# An antibody Fv against a DUF192 domain-containing protein

The starting design, an antibody Fv, lay across a helix and several loops of a DUF192 domain-containing protein from the Bacteroidota/Chlorobiota group.

Target: MKYSIFLVLLVLLTASCQDSSETIPPPSLPEIPFRVDGTLDFLRVGEPILSLDIEIADTDSLRERGMMQRTSFPPESGMLFVFDAQEPRQFWMGNTPLSLDLLFISMDSVVVDIAKRAKPFSDEPIVGGQPAQFVLEVPGGFTDTRGIVEGDRIRWVRN

Starting Fv: VH: EVQLVQSGAEVKKPGASVKVSCKASGYTLTDNHIHWVRQAPGQGLEWIGYIKPHNGAATYARKFQGRVTMTADTSTSTVYMELSSLRSEDTAVYYCARMTKTMYGTFAYWGQGTLVTVSS VL: DVQVTQSPSSLSASVGDRVTITCRSSQSLLYGKYIQRLSWYLHKPGKAPQLLIYEGSKRASGVPDRFSGSGSGTDFTLTISSLQPEDFATYYCQQGLSLPLTFGQGTKVEIK

The predicted pose of the binder on its target:
Amino acid sequence: MKYSIFLVLLVLLTASCQDSSETIPPPSLPEIPFRVDGTLDFLRVGEPILSLDIEIADTDSLRERGMMQRTSFPPESGMLFVFDAQEPRQFWMGNTPLSLDLLFISMDSVVVDIAKRAKPFSDEPIVGGQPAQFVLEVPGGFTDTRGIVEGDRIRWVRN
Amino acid sequence: EVQLVQSGAEVKKPGASVKVSCKASGYTLTDNHIHWVRQAPGQGLEWIGYIKPHNGAATYARKFQGRVTMTADTSTSTVYMELSSLRSEDTAVYYCARMTKTMYGTFAYWGQGTLVTVSS
Amino acid sequence: DVQVTQSPSSLSASVGDRVTITCRSSQSLLYGKYIQRLSWYLHKPGKAPQLLIYEGSKRASGVPDRFSGSGSGTDFTLTISSLQPEDFATYYCQQGLSLPLTFGQGTKVEIK
Repeated sequence: MKYSIFLVLLVLLTASCQDSSETIPPPSLPEIPFRVDGTLDFLRVGEPILSLDIEIADTDSLRERGMMQRTSFPPESGMLFVFDAQEPRQFWMGNTPLSLDLLFISMDSVVVDIAKRAKPFSDEPIVGGQPAQFVLEVPGGFTDTRGIVEGDRIRWVRN
Repeated sequence: EVQLVQSGAEVKKPGASVKVSCKASGYTLTDNHIHWVRQAPGQGLEWIGYIKPHNGAATYARKFQGRVTMTADTSTSTVYMELSSLRSEDTAVYYCARMTKTMYGTFAYWGQGTLVTVSS
Repeated sequence: DVQVTQSPSSLSASVGDRVTITCRSSQSLLYGKYIQRLSWYLHKPGKAPQLLIYEGSKRASGVPDRFSGSGSGTDFTLTISSLQPEDFATYYCQQGLSLPLTFGQGTKVEIK
């Protein structure tokens, strides 16, 4: 028990080191809380194999903000961009501190292209390799780690 | 509700400077770049330049290089465009505008415009 | 610099008419595989420009479906299928491919 308390203190010290800025933190950009607006399942043979909590960006203002200023996802979470039609899509990574995987998803709910490990803060827009009606943003590397590939199907619902 | 609200109309003499403000609301100023566009009476729209509020870097059209300065104040969510050595042909409505994450290359939001009149 | 040129410079039309305006670019406005960096704006005196069409053919949110855009590369068209009283304005195309960003000279649509 005494050694577990010291291990917890070491973890807290390392977490504190991760949080501590060298001096005065820059004027903070507001942390934007992650919303849970729905769920998204990845499907294999019609069965869910992985479920995410999703924040839904389905208005112009929500889509334009996206993951800007956000430094983390909650566990098993992503942001789903919803558009009115299946069309060519471009995404600008300005003021986006996270590396992201972007999954371009057809109107038939099929992953048709994956832009992997999009570079944080890039001014160069990412263009989807295929037209899409939905785009799912998840942490960079997520699709490799979880084995998500083009051709996979999804299902999503609002809360 | 993204809004860009600009300062009021100004009357200046030739050789003076003008500083127009553009206050952003409905988003965080550093999330995007702010562009400036003007329209002189009887003329089309003309791009002046843009500023990156997160680091203060700016790029100006060649025509305005040396006379325009853009600055940002993140604490007040405001950008400024200052045009110096004013001439009568600088009489125009000046707009701030911005793009979006998914409409890059396009001005989705505009300020209401600021009339600057340069008269002797 | 990329130039965009509109035609016509002005036109007279009646409510209910179909109106077409063309925009020609000195260079292709294609970005990547699919993205046409061409936008259309409506502009009325005393108001800010209003985005109508982006990426050549995509209608901005809240824009009536009588407005449509078409074209690719260097040649683009804005169509108003049935002109309404509020549509009498000046229309501008704009290229968003390279700096400096440039606008067409404008097309004034006037009541006949």

All structures and effects described here, favorable or not, were computed rather than measured. Binder residues are marked HC (heavy chain) or LC (light chain) and numbered sequentially along each chain; unmarked residues are the target's.

CDR-H3 reached from the helical Glu64 to Trp92 and Pro125. CDR-H1 ran past Arg65, Gln69 and Trp92, while the light chain covered Glu87 through Gln90 and Val127.

## The heavy-chain loops

The first step was HC Y104H, at a tyrosine that rested on Trp92 and Pro125 and hydrogen-bonded through its backbone to Gln90. The predicted effect was neutral, so the starting design remained the parent, the best design so far. Histidine kept those contacts, suggesting that a smaller ring could serve.

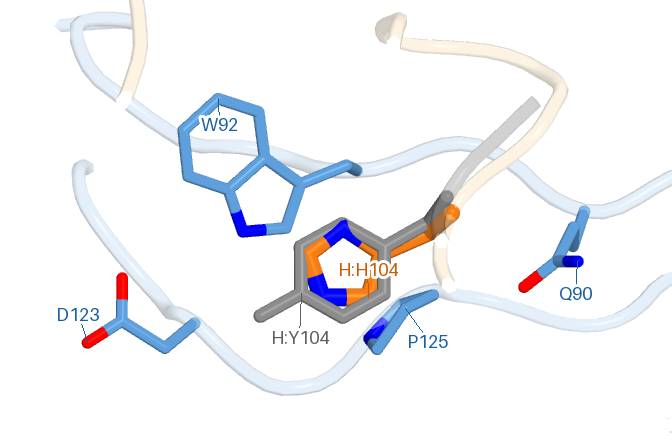
HC Y104H, with the old side chain gray, the new one orange, and target residues including Trp92 and Pro125 blue. These views use one predicted model apiece and draw its polar contacts as dashes; a bond that most other predictions lack is treated as absent in the text.

HC N32D put a charge on a residue that leaned against Trp92. This had a negative predicted effect and was dropped. The complex could not be modelled reliably; perhaps a carboxylate was costly to bury beside the indole.

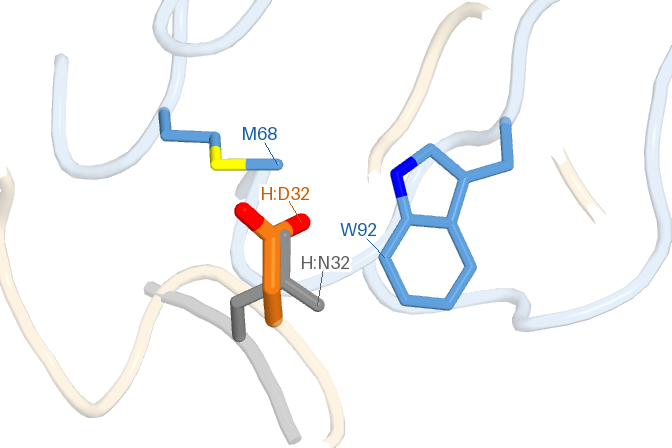
HC N32D beside Met68 and Trp92.

HC L29Y replaced a leucine that had no lasting target contact. The predicted effect was positive, and the variant became the parent. The tyrosine met the target's own Leu29 and HC Tyr109 settled against Glu64, although HC Thr28 and HC Asp31 lost hydrogen bonds to Gln69. The larger ring probably reached surface that leucine could not.

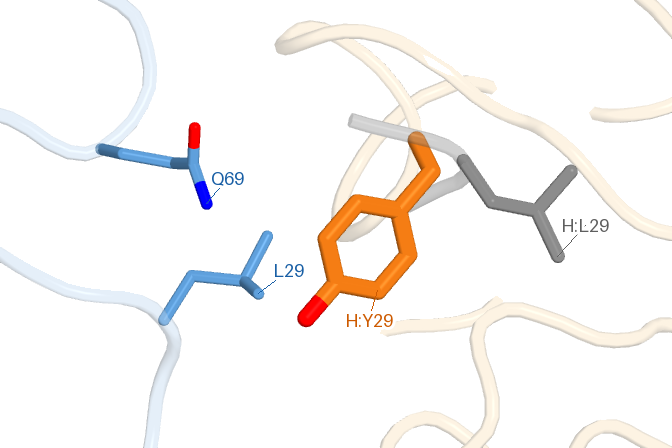
HC L29Y with the target's Leu29 and Gln69.

Next, HC D31T removed an acid that lay against Asn95. With a neutral predicted effect, the parent stood. Threonine made the same contact, so the charge appeared dispensable.

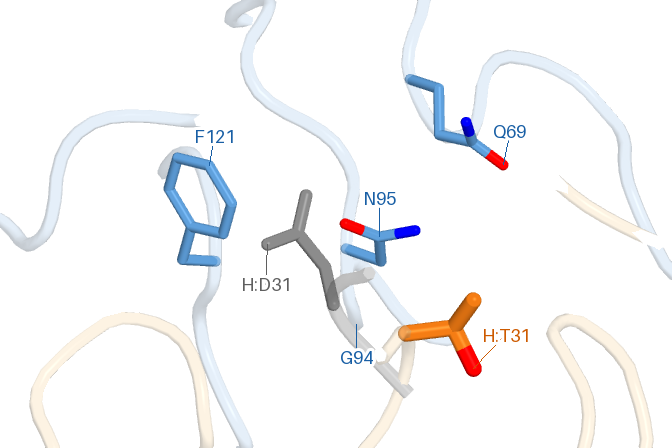
HC D31T near Gln69 and Asn95.

HC Y27V shrank a tyrosine that only grazed Ser61, Glu64 and Arg65. The swap was neutral in prediction and was not kept. Valine gained packing and a backbone hydrogen bond with Arg65, to no evident benefit.

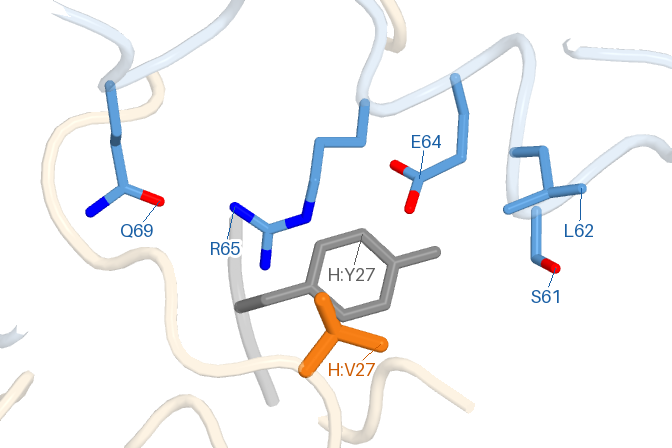
HC Y27V alongside Ser61, Glu64 and Arg65.

One step paired HC T28M with HC Y109A, whose original residues touched Arg65 and Glu64, respectively. Their joint predicted effect was negative, and both were discarded. Methionine still met Arg65, but alanine lost Glu64, and HC Lys101 lost its backbone pairing with Trp92. Removing the ring may have loosened CDR-H3, though neither swap was tested alone.

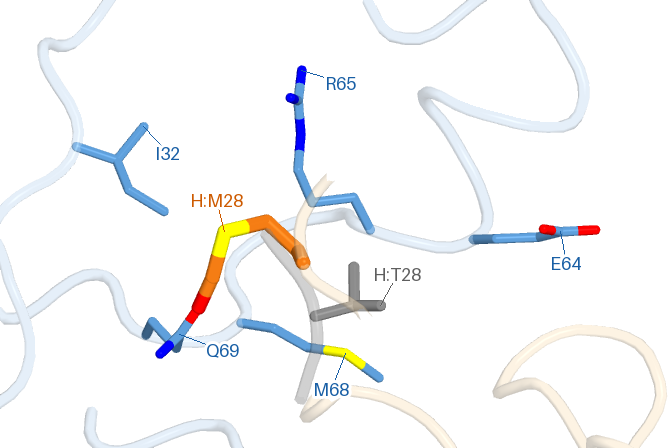
HC T28M near Arg65, Met68 and Gln69.

## The light-chain contacts

LC Y31H and LC K58S came together. The tyrosine had covered Pro125 and Val127; the lysine, though close to the like-charged Arg89, had formed a salt bridge with Glu87 and a hydrogen bond to the Pro88 backbone. A negative predicted effect left the parent in place. Both shorter replacements merely brushed the target, so lost packing, lost charge pairing or both could have been responsible.

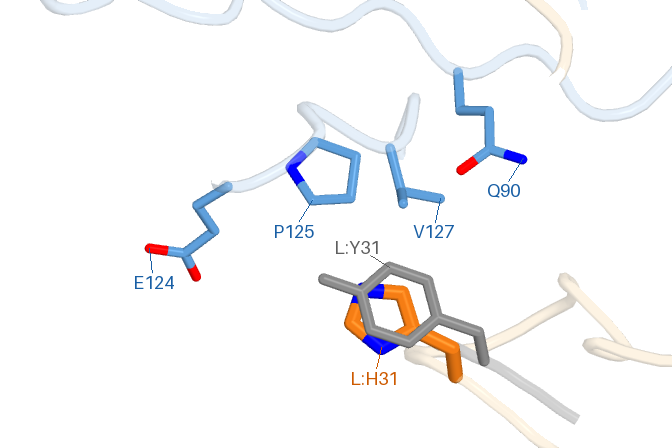
LC Y31H beside Pro125 and Val127.

LC S61P replaced a serine hydrogen-bonded to Asp60. The prediction hardly moved, and serine stayed. Proline rested against Asp60, possibly making up in packing for the lost bond.

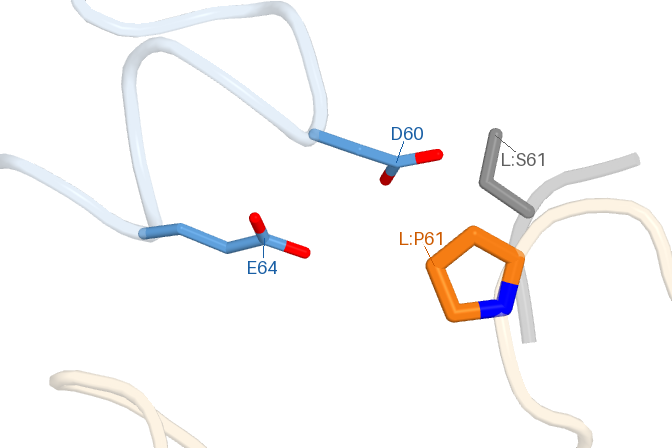
LC S61P with Asp60 and Glu64.

## Around Trp92

HC Y104L put a branched aliphatic group in place of the ring lying on Trp92 and Pro125. The predicted effect was strongly negative, and the swap was rejected. No dependable binding arrangement emerged. Since histidine had been tolerated, this site seemed to need a flat ring more than hydrophobicity alone.

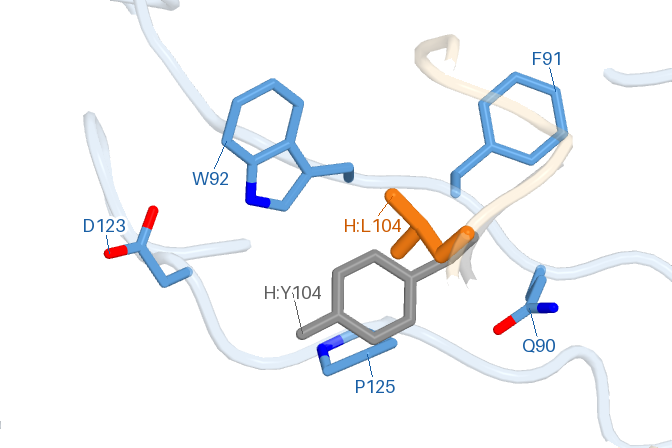
HC Y104L near Gln90, Trp92 and Pro125.

HC N32P changed an asparagine that, in this parent, touched Met68. Here the predicted effect was positive, and proline was carried forward. It nestled against Met68, Trp92, Gly94 and Asn95, while the HC Thr30 backbone gained hydrogen bonds to Gln69 and Asn95. Unlike aspartate, proline offered a nonpolar surface, and it may also have held the loop in a suitable shape.

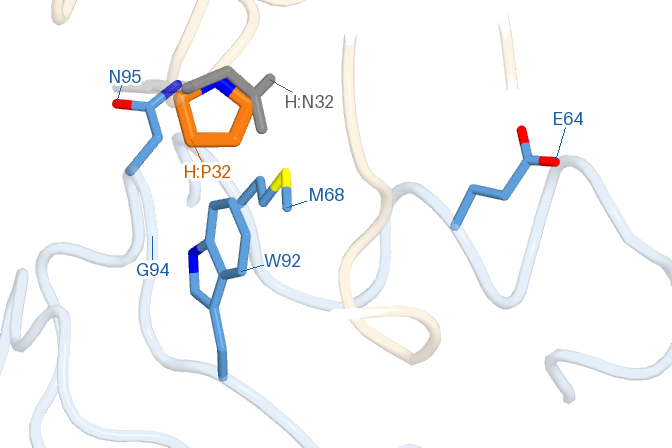
HC N32P among Met68, Trp92, Gly94 and Asn95.

HC M99W enlarged a residue that now contacted Trp92. The parent was retained after a neutral predicted effect. Tryptophan also met Trp92, and HC Thr100 gained a backbone hydrogen bond there as HC Tyr104 lost its bond to Gln90, perhaps an even trade.

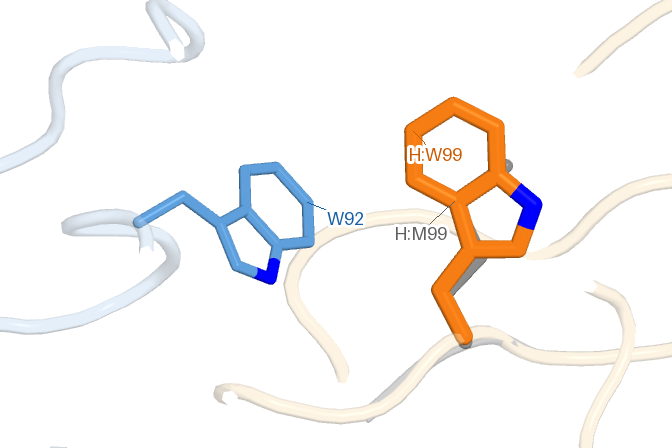
HC M99W beside Trp92.

HC K101I replaced a lysine that touched Glu64, Gly66, Phe81 and Phe91, formed a salt bridge with Glu137, and paired its backbone with those of Glu64 and Trp92. The predicted effect proved positive, giving a new parent. Isoleucine lay against Glu64 and Met68 and kept the Trp92 pairing, while HC Thr100 gained a backbone bond to Trp92. The salt bridge may not have repaid the cost of burying a charge among phenylalanines.

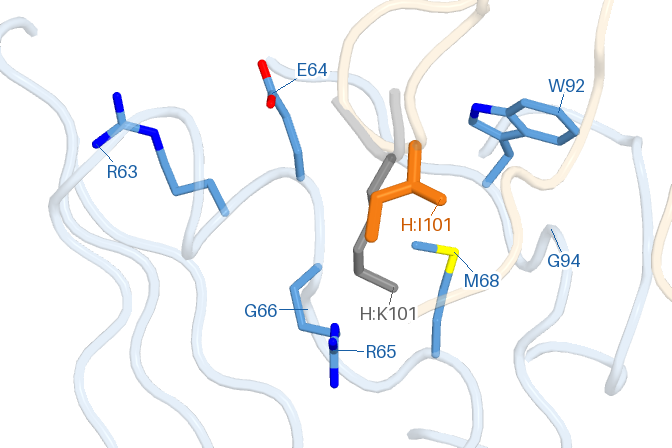
HC K101I with Glu64, Met68 and Trp92.

## The loops bearing Asp123 and Gln90

HC H33Y and HC Y104R jointly altered residues flanking Trp92; the histidine also hydrogen-bonded to Asp123, and the tyrosine touched Pro125. The pair had a large negative predicted effect and was set aside. The binder's placement became too uncertain to assign contacts. Loss of the HC Tyr104 ring would fit the leucine result, but HC H33Y could also have contributed.

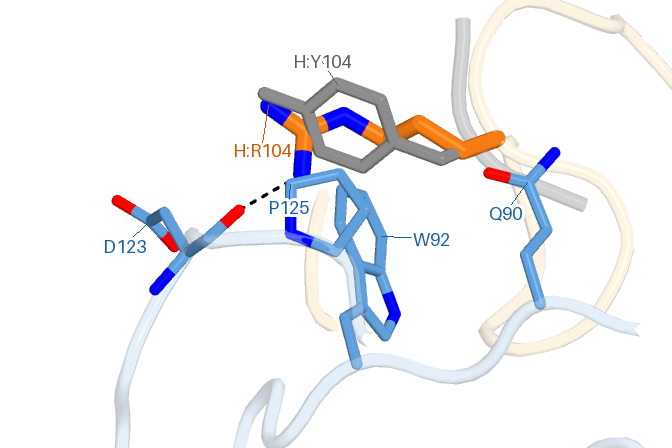
HC Y104R near Trp92, Asp123 and Pro125.

HC A108R, at an alanine without a stable target contact, accompanied LC I35F, at an isoleucine lying on Pro88, Gln90 and Val127. Together they had a positive predicted effect and were kept. Phenylalanine held those contacts and added Arg89, whereas the new arginine only skimmed Glu64. Elsewhere, HC Tyr104 bonded to the Asp123 backbone and HC Arg98 lost its salt bridge with Glu64. Broader aromatic packing was a plausible cause, but the swaps were never separated.

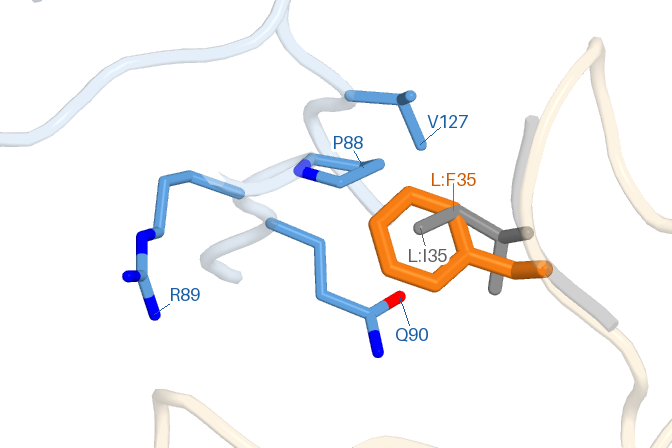
LC I35F against Pro88, Arg89, Gln90 and Val127.

## The interface as a whole

The best design carried HC L29Y, HC N32P, HC K101I, HC A108R and LC I35F. Their combined predicted effect over the start was strongly positive, and the interface was modelled with confidence.

Final Fv: VH: EVQLVQSGAEVKKPGASVKVSCKASGYTYTDPHIHWVRQAPGQGLEWIGYIKPHNGAATYARKFQGRVTMTADTSTSTVYMELSSLRSEDTAVYYCARMTITMYGTFRYWGQGTLVTVSS VL: DVQVTQSPSSLSASVGDRVTITCRSSQSLLYGKYFQRLSWYLHKPGKAPQLLIYEGSKRASGVPDRFSGSGSGTDFTLTISSLQPEDFATYYCQQGLSLPLTFGQGTKVEIK

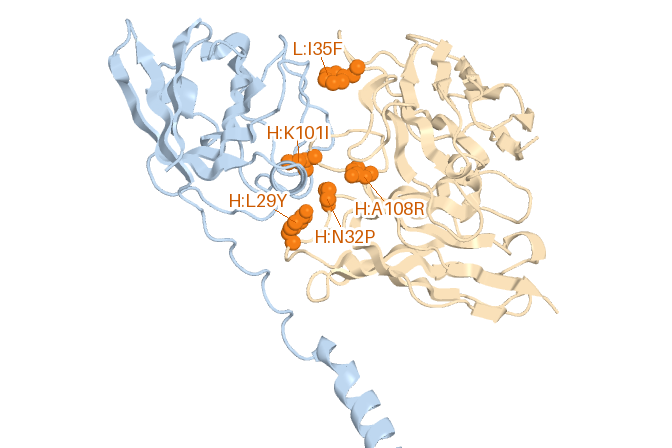
The final complex, with the target pale blue, the binder pale orange, and side chains changed from the start as orange spheres.

The predictions favored a binder that surrounded Trp92 and Met68 with nonpolar surface and backbone hydrogen bonds. That meant a compact, rigid HC Pro32, an aliphatic HC Ile101 paired with the Trp92 backbone, and a flat ring at HC position 104. They also favored the aromatic HC Tyr29, which ended up against Arg65, Met68 and Gln69.

Paired swaps gave less certain support to large rings at HC 109, LC 31 and LC 35, and to LC Lys58 opposite Glu87. Polar partners completed the modelled interface: HC His33 and HC Lys52 for Asp123, and LC Arg37 and LC Glu55 for Gln90. The predictions argued against an acid at HC 32, against trimming side chains that covered Glu64 or the light-chain site, and most strongly against a nonaromatic residue at HC 104.